The target today is a dihydroneopterin aldolase from Rhodospirillaceae, possibly one domain of the full protein: MAIKQLRMPPMPEGEVVAPAQGEHYRMFIRDLVLPCRIGAYPQERQAPQRVRFNIDMRVQAPAGPIGDDLANVVSYDDVVQGVRRLAGGEHVNLVETLAERVAELCLADARVAEVRVRVEKLDVEPAAAGLGVEIERRRRTAHPAVAELFSWTAAADGARRRGGGG
The binder is a 69-residue helical miniprotein, and it begins as our baseline: SEELLKKLGFNPDAFIKEFKEVNPDLTEDDLEEARFILDYHIRNAESPKQLEEYVAELFKRMREMEARR

This is the structural model for those sequences.
């Protein structure tokens, strides 16, 4: 059974996340422009058009020090490559669909608590710098067991070592 | 693929049910979140080998959680 859509309830007013458990940082990709097969009109199916992506993520900080180690952070390169795959894929009719897929990509890493995605078509209206949507999606919960179950996303090599992936 | 998951003995519904049993304080929202992440990586596995490794790691982590209870 697939989760059809992420739903993000508002934070209860007055709740405070403990500093050691609730520390987050923001990670972003700005003005990533890619050719995309997108648009609902027939003429838009003839060729790719330029789409601009802006992605801002609130990411849970590791419990210990980062230690200048890539395994301890969400990889912006992995996010960029994921967006390239989405943009280079099958034709998509709506910018909303593409924005949702980018949000899903980001939230598939359990460390990402929240993502804001803006997707703009650049070639549709000459008088406009871009036309599109911006969405915000938040992980529904922050239960530690969920994060623990999926914490190996940055540790693919750890799975081969058996103990490291546990 | 669904056929490969069956050969690996992995049923997503059963896995999520066990996850709740091991962690009784999980809410329905927690389970839906876990199911989203699970389904995303199954759907986007790049090879049968990657899916097999993913499933094996999930089973390993569930057993570790159960042993700690």
């Amino acid at each position: 059974m697939a989760i059809k859509q992420l739903r993000m309830p508002p934070m209860p007013e007055g709740e405070v996340v403990a500093p050691a458990q609730g520390e987050h940082y923001r990670m972003f990709i700005r003005d990533l422009v890619l050719p995309c097969r997108i648009g609902a009109y027939p003429q838009e199916r003839q060729a790719p058009q330029r789409v601009r992506f802006n992605i801002d993520m609130r990411v849970q900080a590791p419990a210990g020090p980062i230690g200048d180690d890539l395994a301890n952070v969400v990889s912006y390169d992995d996010v960029v490559q994921g967006v390239r795959r989405l943009a280079g894929g099958e034709h998509v009719n709506l910018v909303e669909t593409l924005a949702e897929r980018v949000a899903e990509l980001c939230l598939a890493d359990a460390r990402v608590a929240e993502v804001r995605v803006r997707v703009e078509k650049l070639d549709v209206e000459p008088a406009a710098a871009g036309l599109g949507v911006e969405i915000e999606r938040r992980r529904r919960t922050a239960h530690p067991a969920v994060a623990e179950l999926f914490s190996w996303t940055a540790a693919a090599d750890g799975a081969r070592r058996r103990g490291g992936g546990g | 693929s669904e056929e490969l998951l069956k050969k690996l003995g992995f049923n997503p519904d059963a896995f999520i049910k066990e996850f709740k049993e091991v962690n009784p304080d999980l809410t329905e929202d927690d389970l839906e979140e876990a199911r989203f992440i699970l389904d995303y990586h199954i759907r986007n596995a790049e090879s049968p080998k990657q899916l097999e490794e993913y499933v094996a790691e999930l089973f390993k982590r569930m057993r570790e959680m159960e042993a700690r209870r």

Everything I describe, structures and binding effects alike, is predicted; nothing here has been measured, and whether any of these designs really binds is unknown. The enzyme belongs to the folate biosynthesis pathway.

The site on the target mixes two characters. One part is greasy and aromatic: A145, V146, L149, F150 and W152, with A108 and A110 nearby. Around it lie charged and polar residues: the arginines R85, R139, R140 and R161, the acids E104 and E148, and T141 and H143. On the binder, F15 and F19 from helix 2 meet the greasy part, helix 3 runs from acids near the arginines to Y40 and H41, and helix 4 brings Y54, E57, L58, R61, M65 and R68. Each candidate is judged against the baseline of its moment.

The first candidate is Y54F/E57D, on helix 4. In the baseline, Y54 and E57 both rest against the target's W152. The calculation is indifferent: no real change, and the baseline stays. F54 still meets W152 and adds F150, while D57 keeps its place on W152. Probably this is because one replacement preserves an aromatic ring and the other a negative charge.

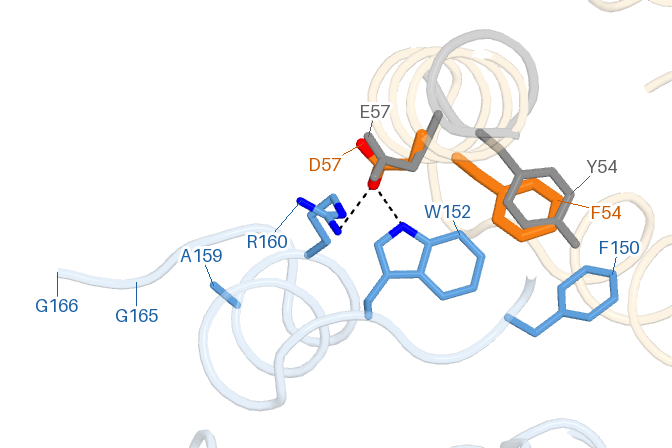
Y54F/E57D in close-up beside the target's F150 and W152, with the old side chains gray, the new ones orange and the target's residues blue. Only one of the repeated predictions is pictured each time, with dashes for its possible hydrogen bonds; only those that persist from model to model count as bonds in the text.

Next comes E32D/Y40F, both on helix 3. E32 forms a salt bridge with R140; Y40 lies against E104, L105 and A108. Again the predicted effect is close to nil, and the baseline is kept. D32 loses its steady contact, F40 holds all three of its neighbors, and the binder's E46 now touches R85. At position 40, the aromatic ring seems to matter more than the hydroxyl.

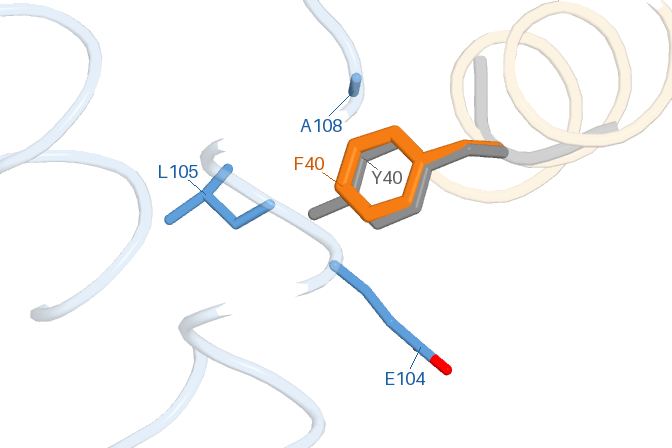
Y40F in close-up, with the target's E104, L105 and A108.

Now L38F/R61Y. L38, on helix 3, only grazes F150. R61, on helix 4, does much more: it hydrogen-bonds to the backbone of E148 and to S151, and lies along L149 and W152. The calculation strongly disfavors this pair, so the baseline stands. The model does not settle on a trustworthy arrangement, so there are no new contacts to read, and we cannot say which replacement does the harm.

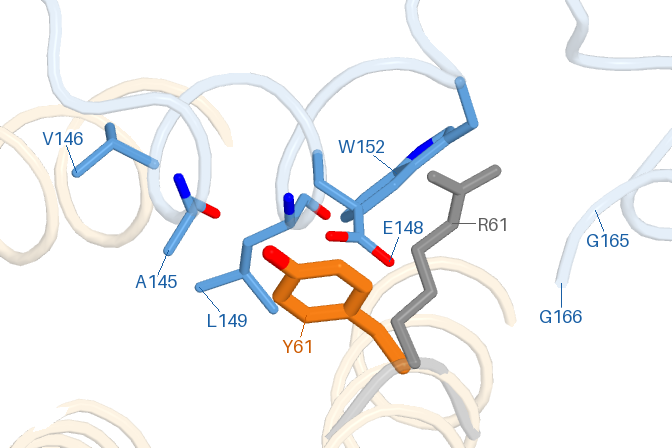
R61Y laid onto the earlier design's pose, near the target's E148, L149 and W152.

The next candidate is a single replacement, E33N, on helix 3. E33 touches R139 and forms a salt bridge with it. This one is favored by the calculation, and N33 enters the baseline. N33 now hydrogen-bonds to R139 and still touches it, while the binder's D29 picks up T141. A shorter, neutral polar side chain may simply suit this spot better, though trading a salt bridge for a hydrogen bond does not by itself explain a gain.

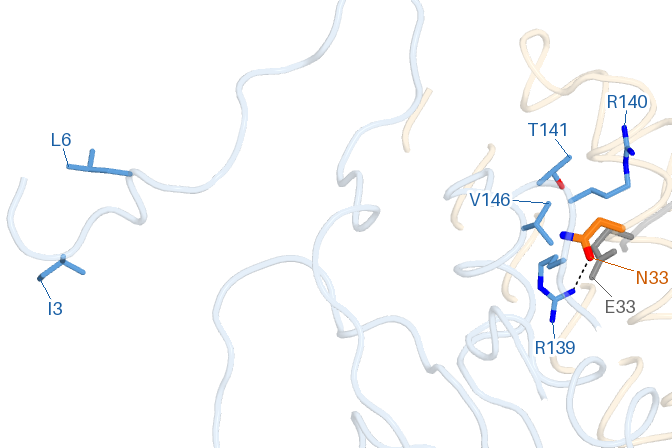
E33N in close-up, with the target's R139, R140, T141 and V146.

On to E46P/R61T. E46, in a loop, pairs with R85 through a salt bridge, and R61 has the hydrogen bonds and packing we met earlier. The pair ranks better, and both replacements carry forward. Yet P46 has no steady contact, and T61 keeps only L149. The listed contacts shrink while the prediction improves, so they do not explain the result, and the credit stays shared.

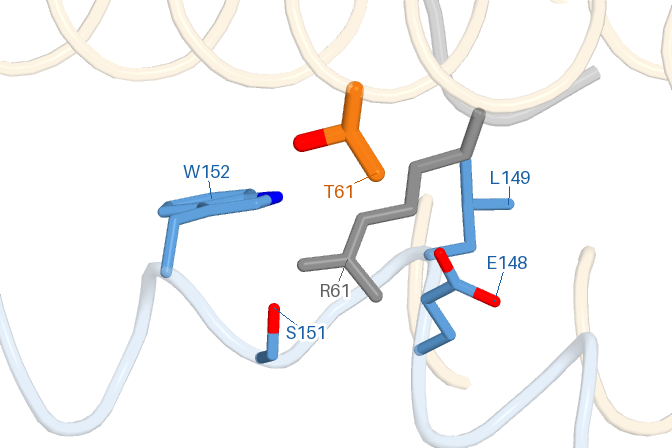
R61T in close-up, with the target's E148, L149, S151 and W152.

A34L is another single replacement. A34 sits on helix 3, against V146. The predicted effect is strongly negative, and A34 stays. L34 reaches both V146 and F150, N23 touches A145, and R43 pairs with E104. But D29 loses its salt bridge with R140 and its contact with T141, and D30 loses its hydrogen bond to T141. The likely reading is that the bigger side chain crowds this spot, at the expense of polar contacts nearby.

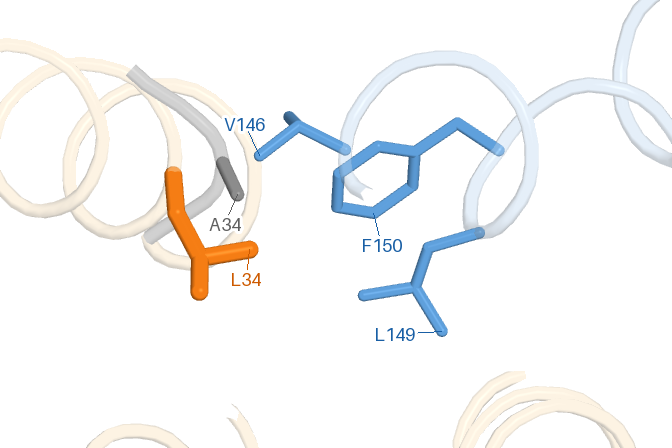
A34L in close-up, with the target's V146, L149 and F150.

Then L26A/P46E. L26, in the loop before helix 3, covers H143; P46 touches nothing steadily. This candidate is predicted to bind more tightly than the baseline, and it replaces it. A26 merely brushes H143, and L58 lets go of L149, but E46 now forms salt bridges with both R85 and R161. An acid facing two arginines is a plausible source of the gain, though the smaller residue at 26 could also contribute.

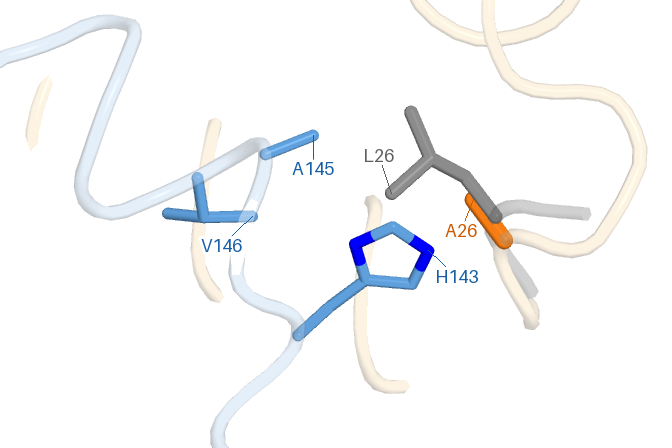
L26A in close-up, with the target's H143, A145 and V146.

The next candidate is A26N/I37M. A26 has that faint contact with H143, and I37, in the middle of helix 3, nestles against A110 and F150. The pair ranks far worse, and neither replacement is kept. N26 gains H143, M37 holds both of its old partners, N23 reaches A145, and H41 touches A108 and F150. Only D25 loses its packing against H143. On paper that is hardly a loss, so the contacts leave the result unexplained.

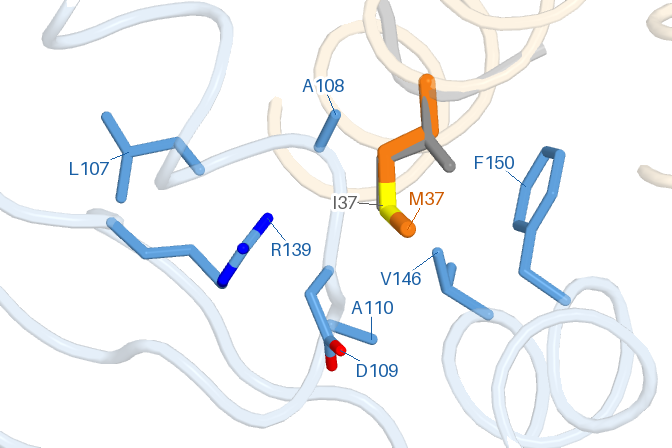
I37M in close-up, with the target's A110, V146 and F150.

Consider N23D/D29E. N23, in the loop after helix 2, lightly meets H143 and A145; D29, on helix 3, has a salt bridge with R140 and touches T141. The calculation comes down heavily against the pair, and the baseline is unchanged. D23 hydrogen-bonds to H143, but D25 loses both its hydrogen bond and its packing there. E29 keeps R140 and gives up T141, which D30 now touches. F15 and I16 gain F150, while H41 loses T153. Perhaps the new acid at 23 merely displaces D25 from the histidine.

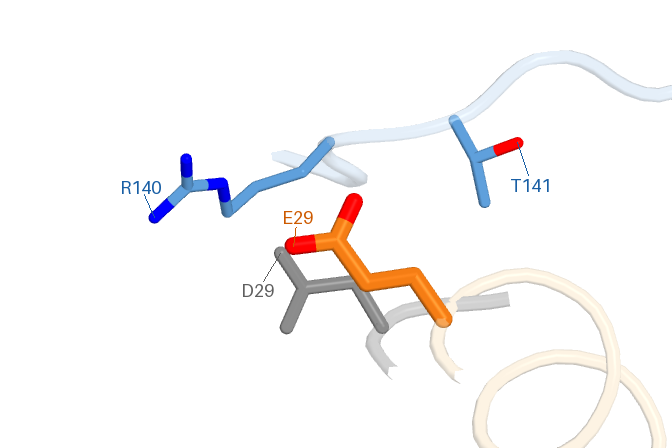
D29E in close-up, with the target's R140 and T141.

N23Q/Y54N follows. N23 has the same light contacts, while Y54 lies against W152 and hydrogen-bonds to R161. This is predicted to bind much more weakly, and the baseline holds. With no reliable arrangement from the model, the new contacts remain unknown. Asparagine does lack the aromatic ring that faced W152, which may matter, but Q23 came along too.

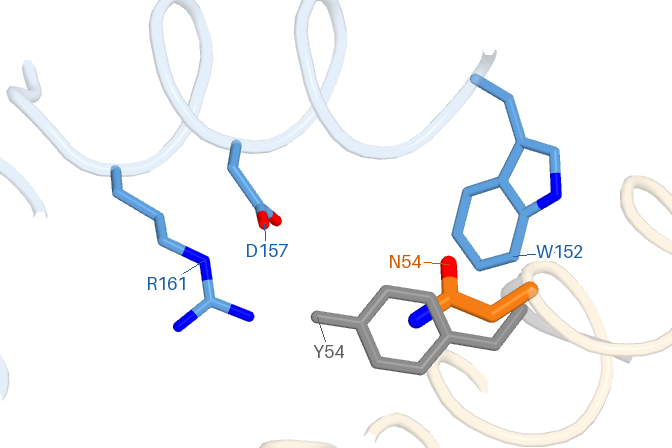
Y54N laid onto the earlier design's pose, near the target's W152, D157 and R161.

Two more helix 4 positions change in E57Q/M62Y. E57 rests on W152, and M62 skims L149. The candidate ranks worse, plainly but not drastically, and is set aside. Q57 stays on W152, Y62 still only skims L149, L58 gains L149, and H41 loses T153. The loss of negative charge at 57 is one possible reason; the contacts alone do not settle it.

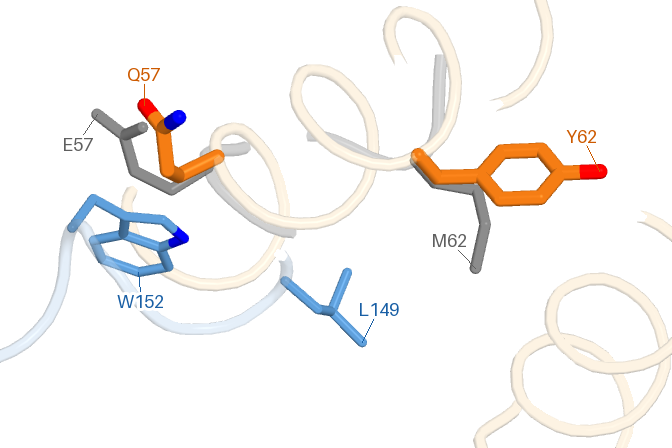
E57Q/M62Y in close-up, with the target's L149 and W152.

Now N33Y/M65H. N33 hydrogen-bonds to R139 and touches it, and M65, on helix 4, covers A145, E148 and L149. The predicted effect is strongly negative, so both old residues remain. The whole binder shifts. Y33 hydrogen-bonds to the backbone of L107 and spreads over A110, R139 and V146, while H65 just brushes A145 and E148. F15 and F19 gain F150 and N23 gains H143, but D29 loses T141, H41 loses T153 and L58 loses W152. A large ring at 33 and a more polar residue at 65 are both plausible culprits.

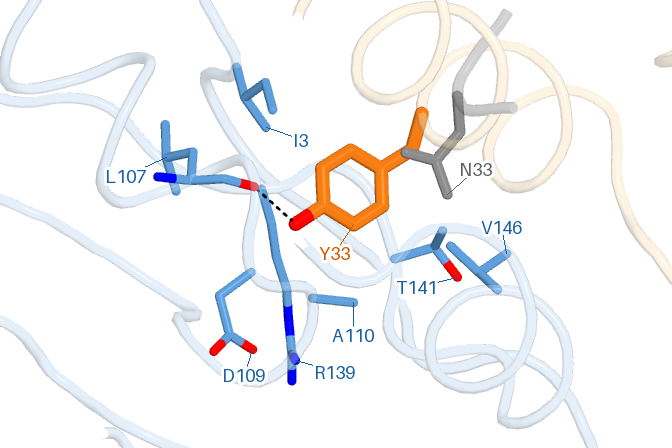
N33Y in close-up, with the target's L107, A110, R139 and V146.

E32D returns, this time alone. E32 holds its salt bridge with R140. The result is a tie, and the baseline keeps E32. D32 has no steady contact with the target, so that salt bridge seems to count for little in this calculation, at least while the residue stays acidic.

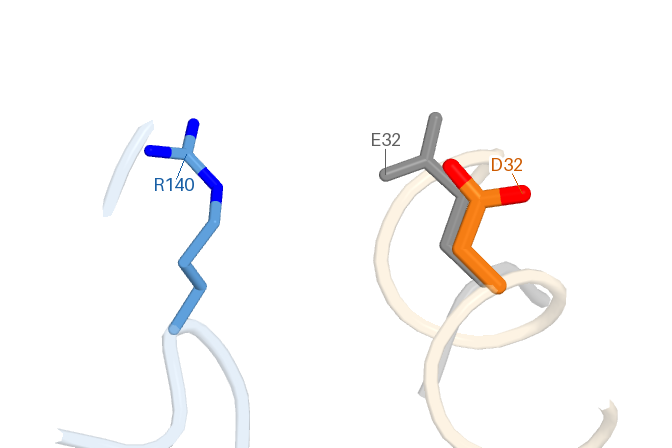
E32D in close-up, with the target's R140.

Back to the middle of helix 3 with D30N/I37W. D30 hydrogen-bonds to T141 and touches H143; I37 meets A110 and F150. The calculation strongly disfavors the pair, and the baseline survives. No dependable arrangement emerges, so its contacts cannot be read. Tryptophan is much larger than isoleucine and may not fit, but the lost charge at 30 could matter as well.

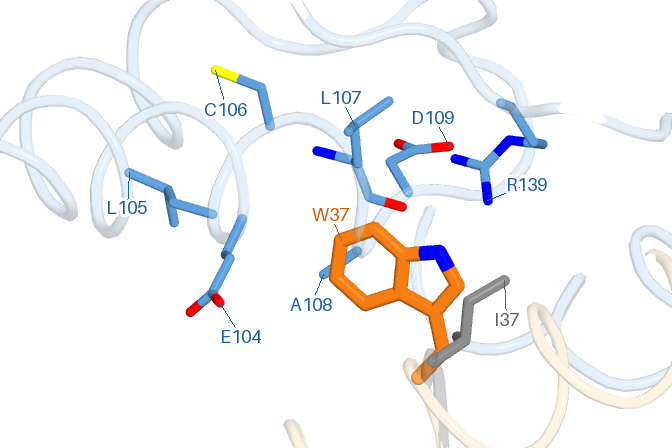
I37W laid onto the earlier design's pose, near the target's L107, A108, A110 and R139.

Next, Q50Y/R68L, on helix 4. Q50 just reaches R161, while R68, near the binder's end, forms a salt bridge with E148. The candidate ranks far worse and goes no further. Y50 finds H143, L68 finds nothing steady, and the binder shifts. F15 gains F150, but A34 loses V146, H41 loses T153 and L58 loses W152. Leucine has no charge to offer E148, a likely part of the problem.

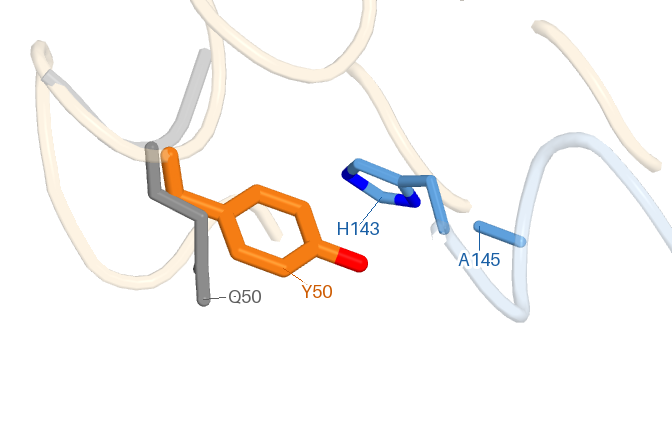
Q50Y with the old binder laid onto the new pose, near the target's H143 and A145.

I37F/L58T takes two greasy residues at once. I37 touches A110 and F150, and L58, on helix 4, touches F150 and W152. Predicted binding is much weaker, and the baseline stands. Once more the model gives no arrangement worth interpreting. Threonine is smaller and more polar than leucine, which may suit F150 and W152 poorly, though F37 is equally open to suspicion.

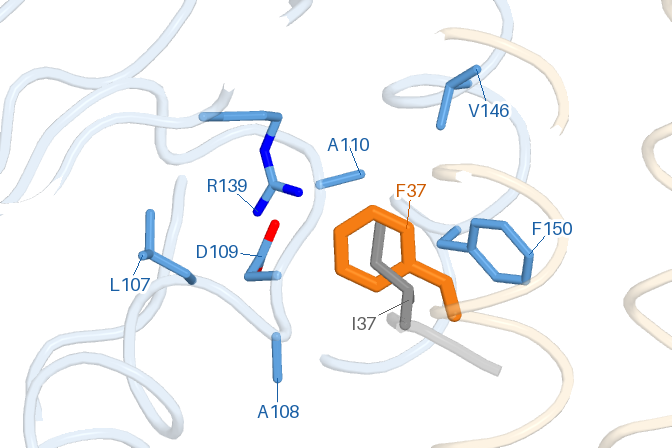
I37F in close-up, with the target's A110, V146 and F150.

Then E53D/R68Y. E53, on helix 4, has no steady contact; R68 has its salt bridge with E148. This too is strongly disfavored, and the baseline is retained. D53 grazes A159, D30 gains T141, and Y68 ends up without a steady partner. As with L68, an uncharged residue cannot replace the salt bridge to E148, and that probably contributes.

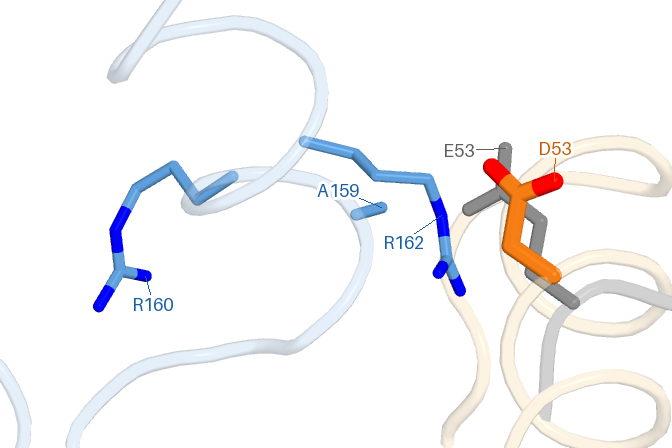
E53D in close-up, with the target's A159, R160 and R162.

E32Q/E57D revisits two acids. E32 pairs with R140, and E57 rests on W152. The pair ranks worse, by a moderate margin, and is dropped. Q32 hydrogen-bonds to R140, D57 stays on W152, and L58 gains L149. Glutamine gives up the negative charge that D32 preserved, which may be why, but D57 cannot be ruled out.

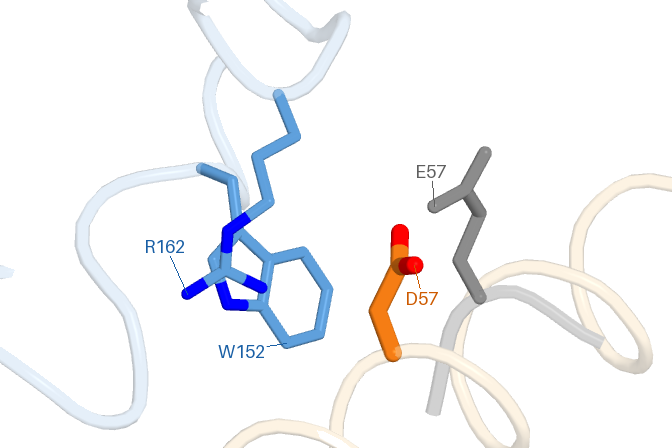
E57D in close-up, with the target's W152 and R162.

And D25L/N33E. D25, in the loop before helix 3, hydrogen-bonds to H143 and packs against it; N33 hydrogen-bonds to R139. The predicted effect is negative, though not severe, and the baseline remains. L25 has no steady contact, while E33 recovers the salt bridge with R139. Leucine cannot offer H143 a hydrogen bond from its side chain, and the return of glutamate at 33 may also cost something.

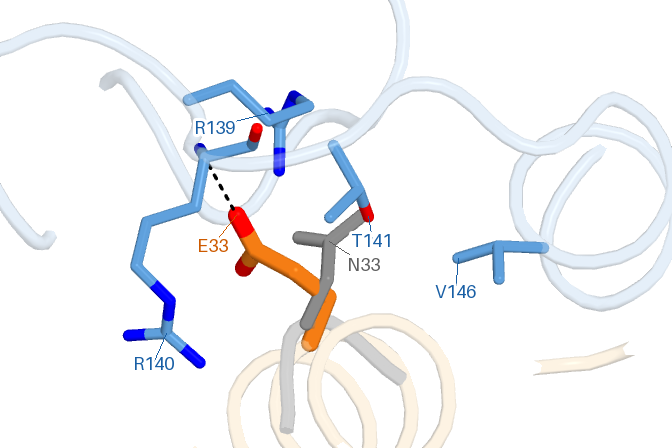
N33E in close-up, with the target's R139, R140, T141 and V146.

That was the last candidate. The overall best is the baseline carrying L26A/E33N/R61T, with glutamate back at 46, and it ranks far better than the starting design: SEELLKKLGFNPDAFIKEFKEVNPDATEDDLENARFILDYHIRNAESPKQLEEYVAELFKTMREMEARR

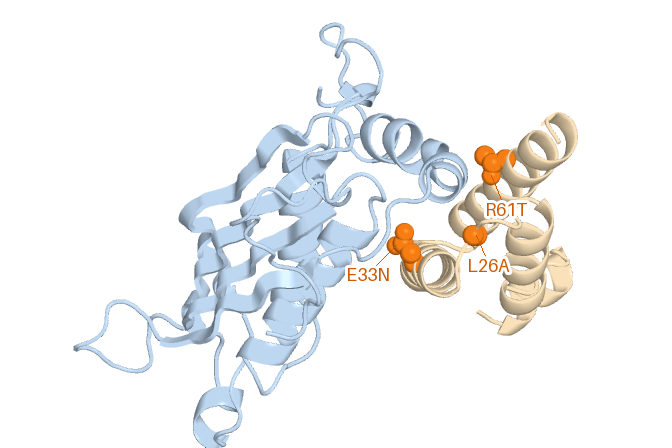
The whole final complex, with the target pale blue, the binder pale orange and the side chains that differ from the start shown as orange spheres.

So what do the predictions favor in a binder for this target? Greasy side chains against the greasy patch: F15, F19, L58 and M65 cover A145, V146, L149, F150 and W152. The two phenylalanines were never varied, and replacing L58 or M65 with something more polar appears only in losing pairs. I37 looks best left as isoleucine, since methionine, tryptophan and phenylalanine all sit in strongly disfavored pairs, though none was tried alone. Positions 40 and 54 want an aromatic ring; phenylalanine is tolerated at both.

A34 should stay small, and here the evidence is clean, because leucine alone does the damage. At 33, asparagine alone beats glutamate, and tyrosine fares badly in company.

Around the rim, match charge. Keep R68 positive for E148, and keep an acid at 32, where aspartate serves as well as glutamate. Acids at 25, 29 and 30 also look worth keeping for H143, R140 and T141. E46 facing R85 and R161 is attractive but not proven essential, since proline there also appeared in a favored pair. The gains with A26 and T61 came in company too, so treat those as promising rather than settled.

What to avoid is bulk at 34, lost charge at 68, and counting contacts as if they were the score: several candidates kept or gained contacts and still ranked worse.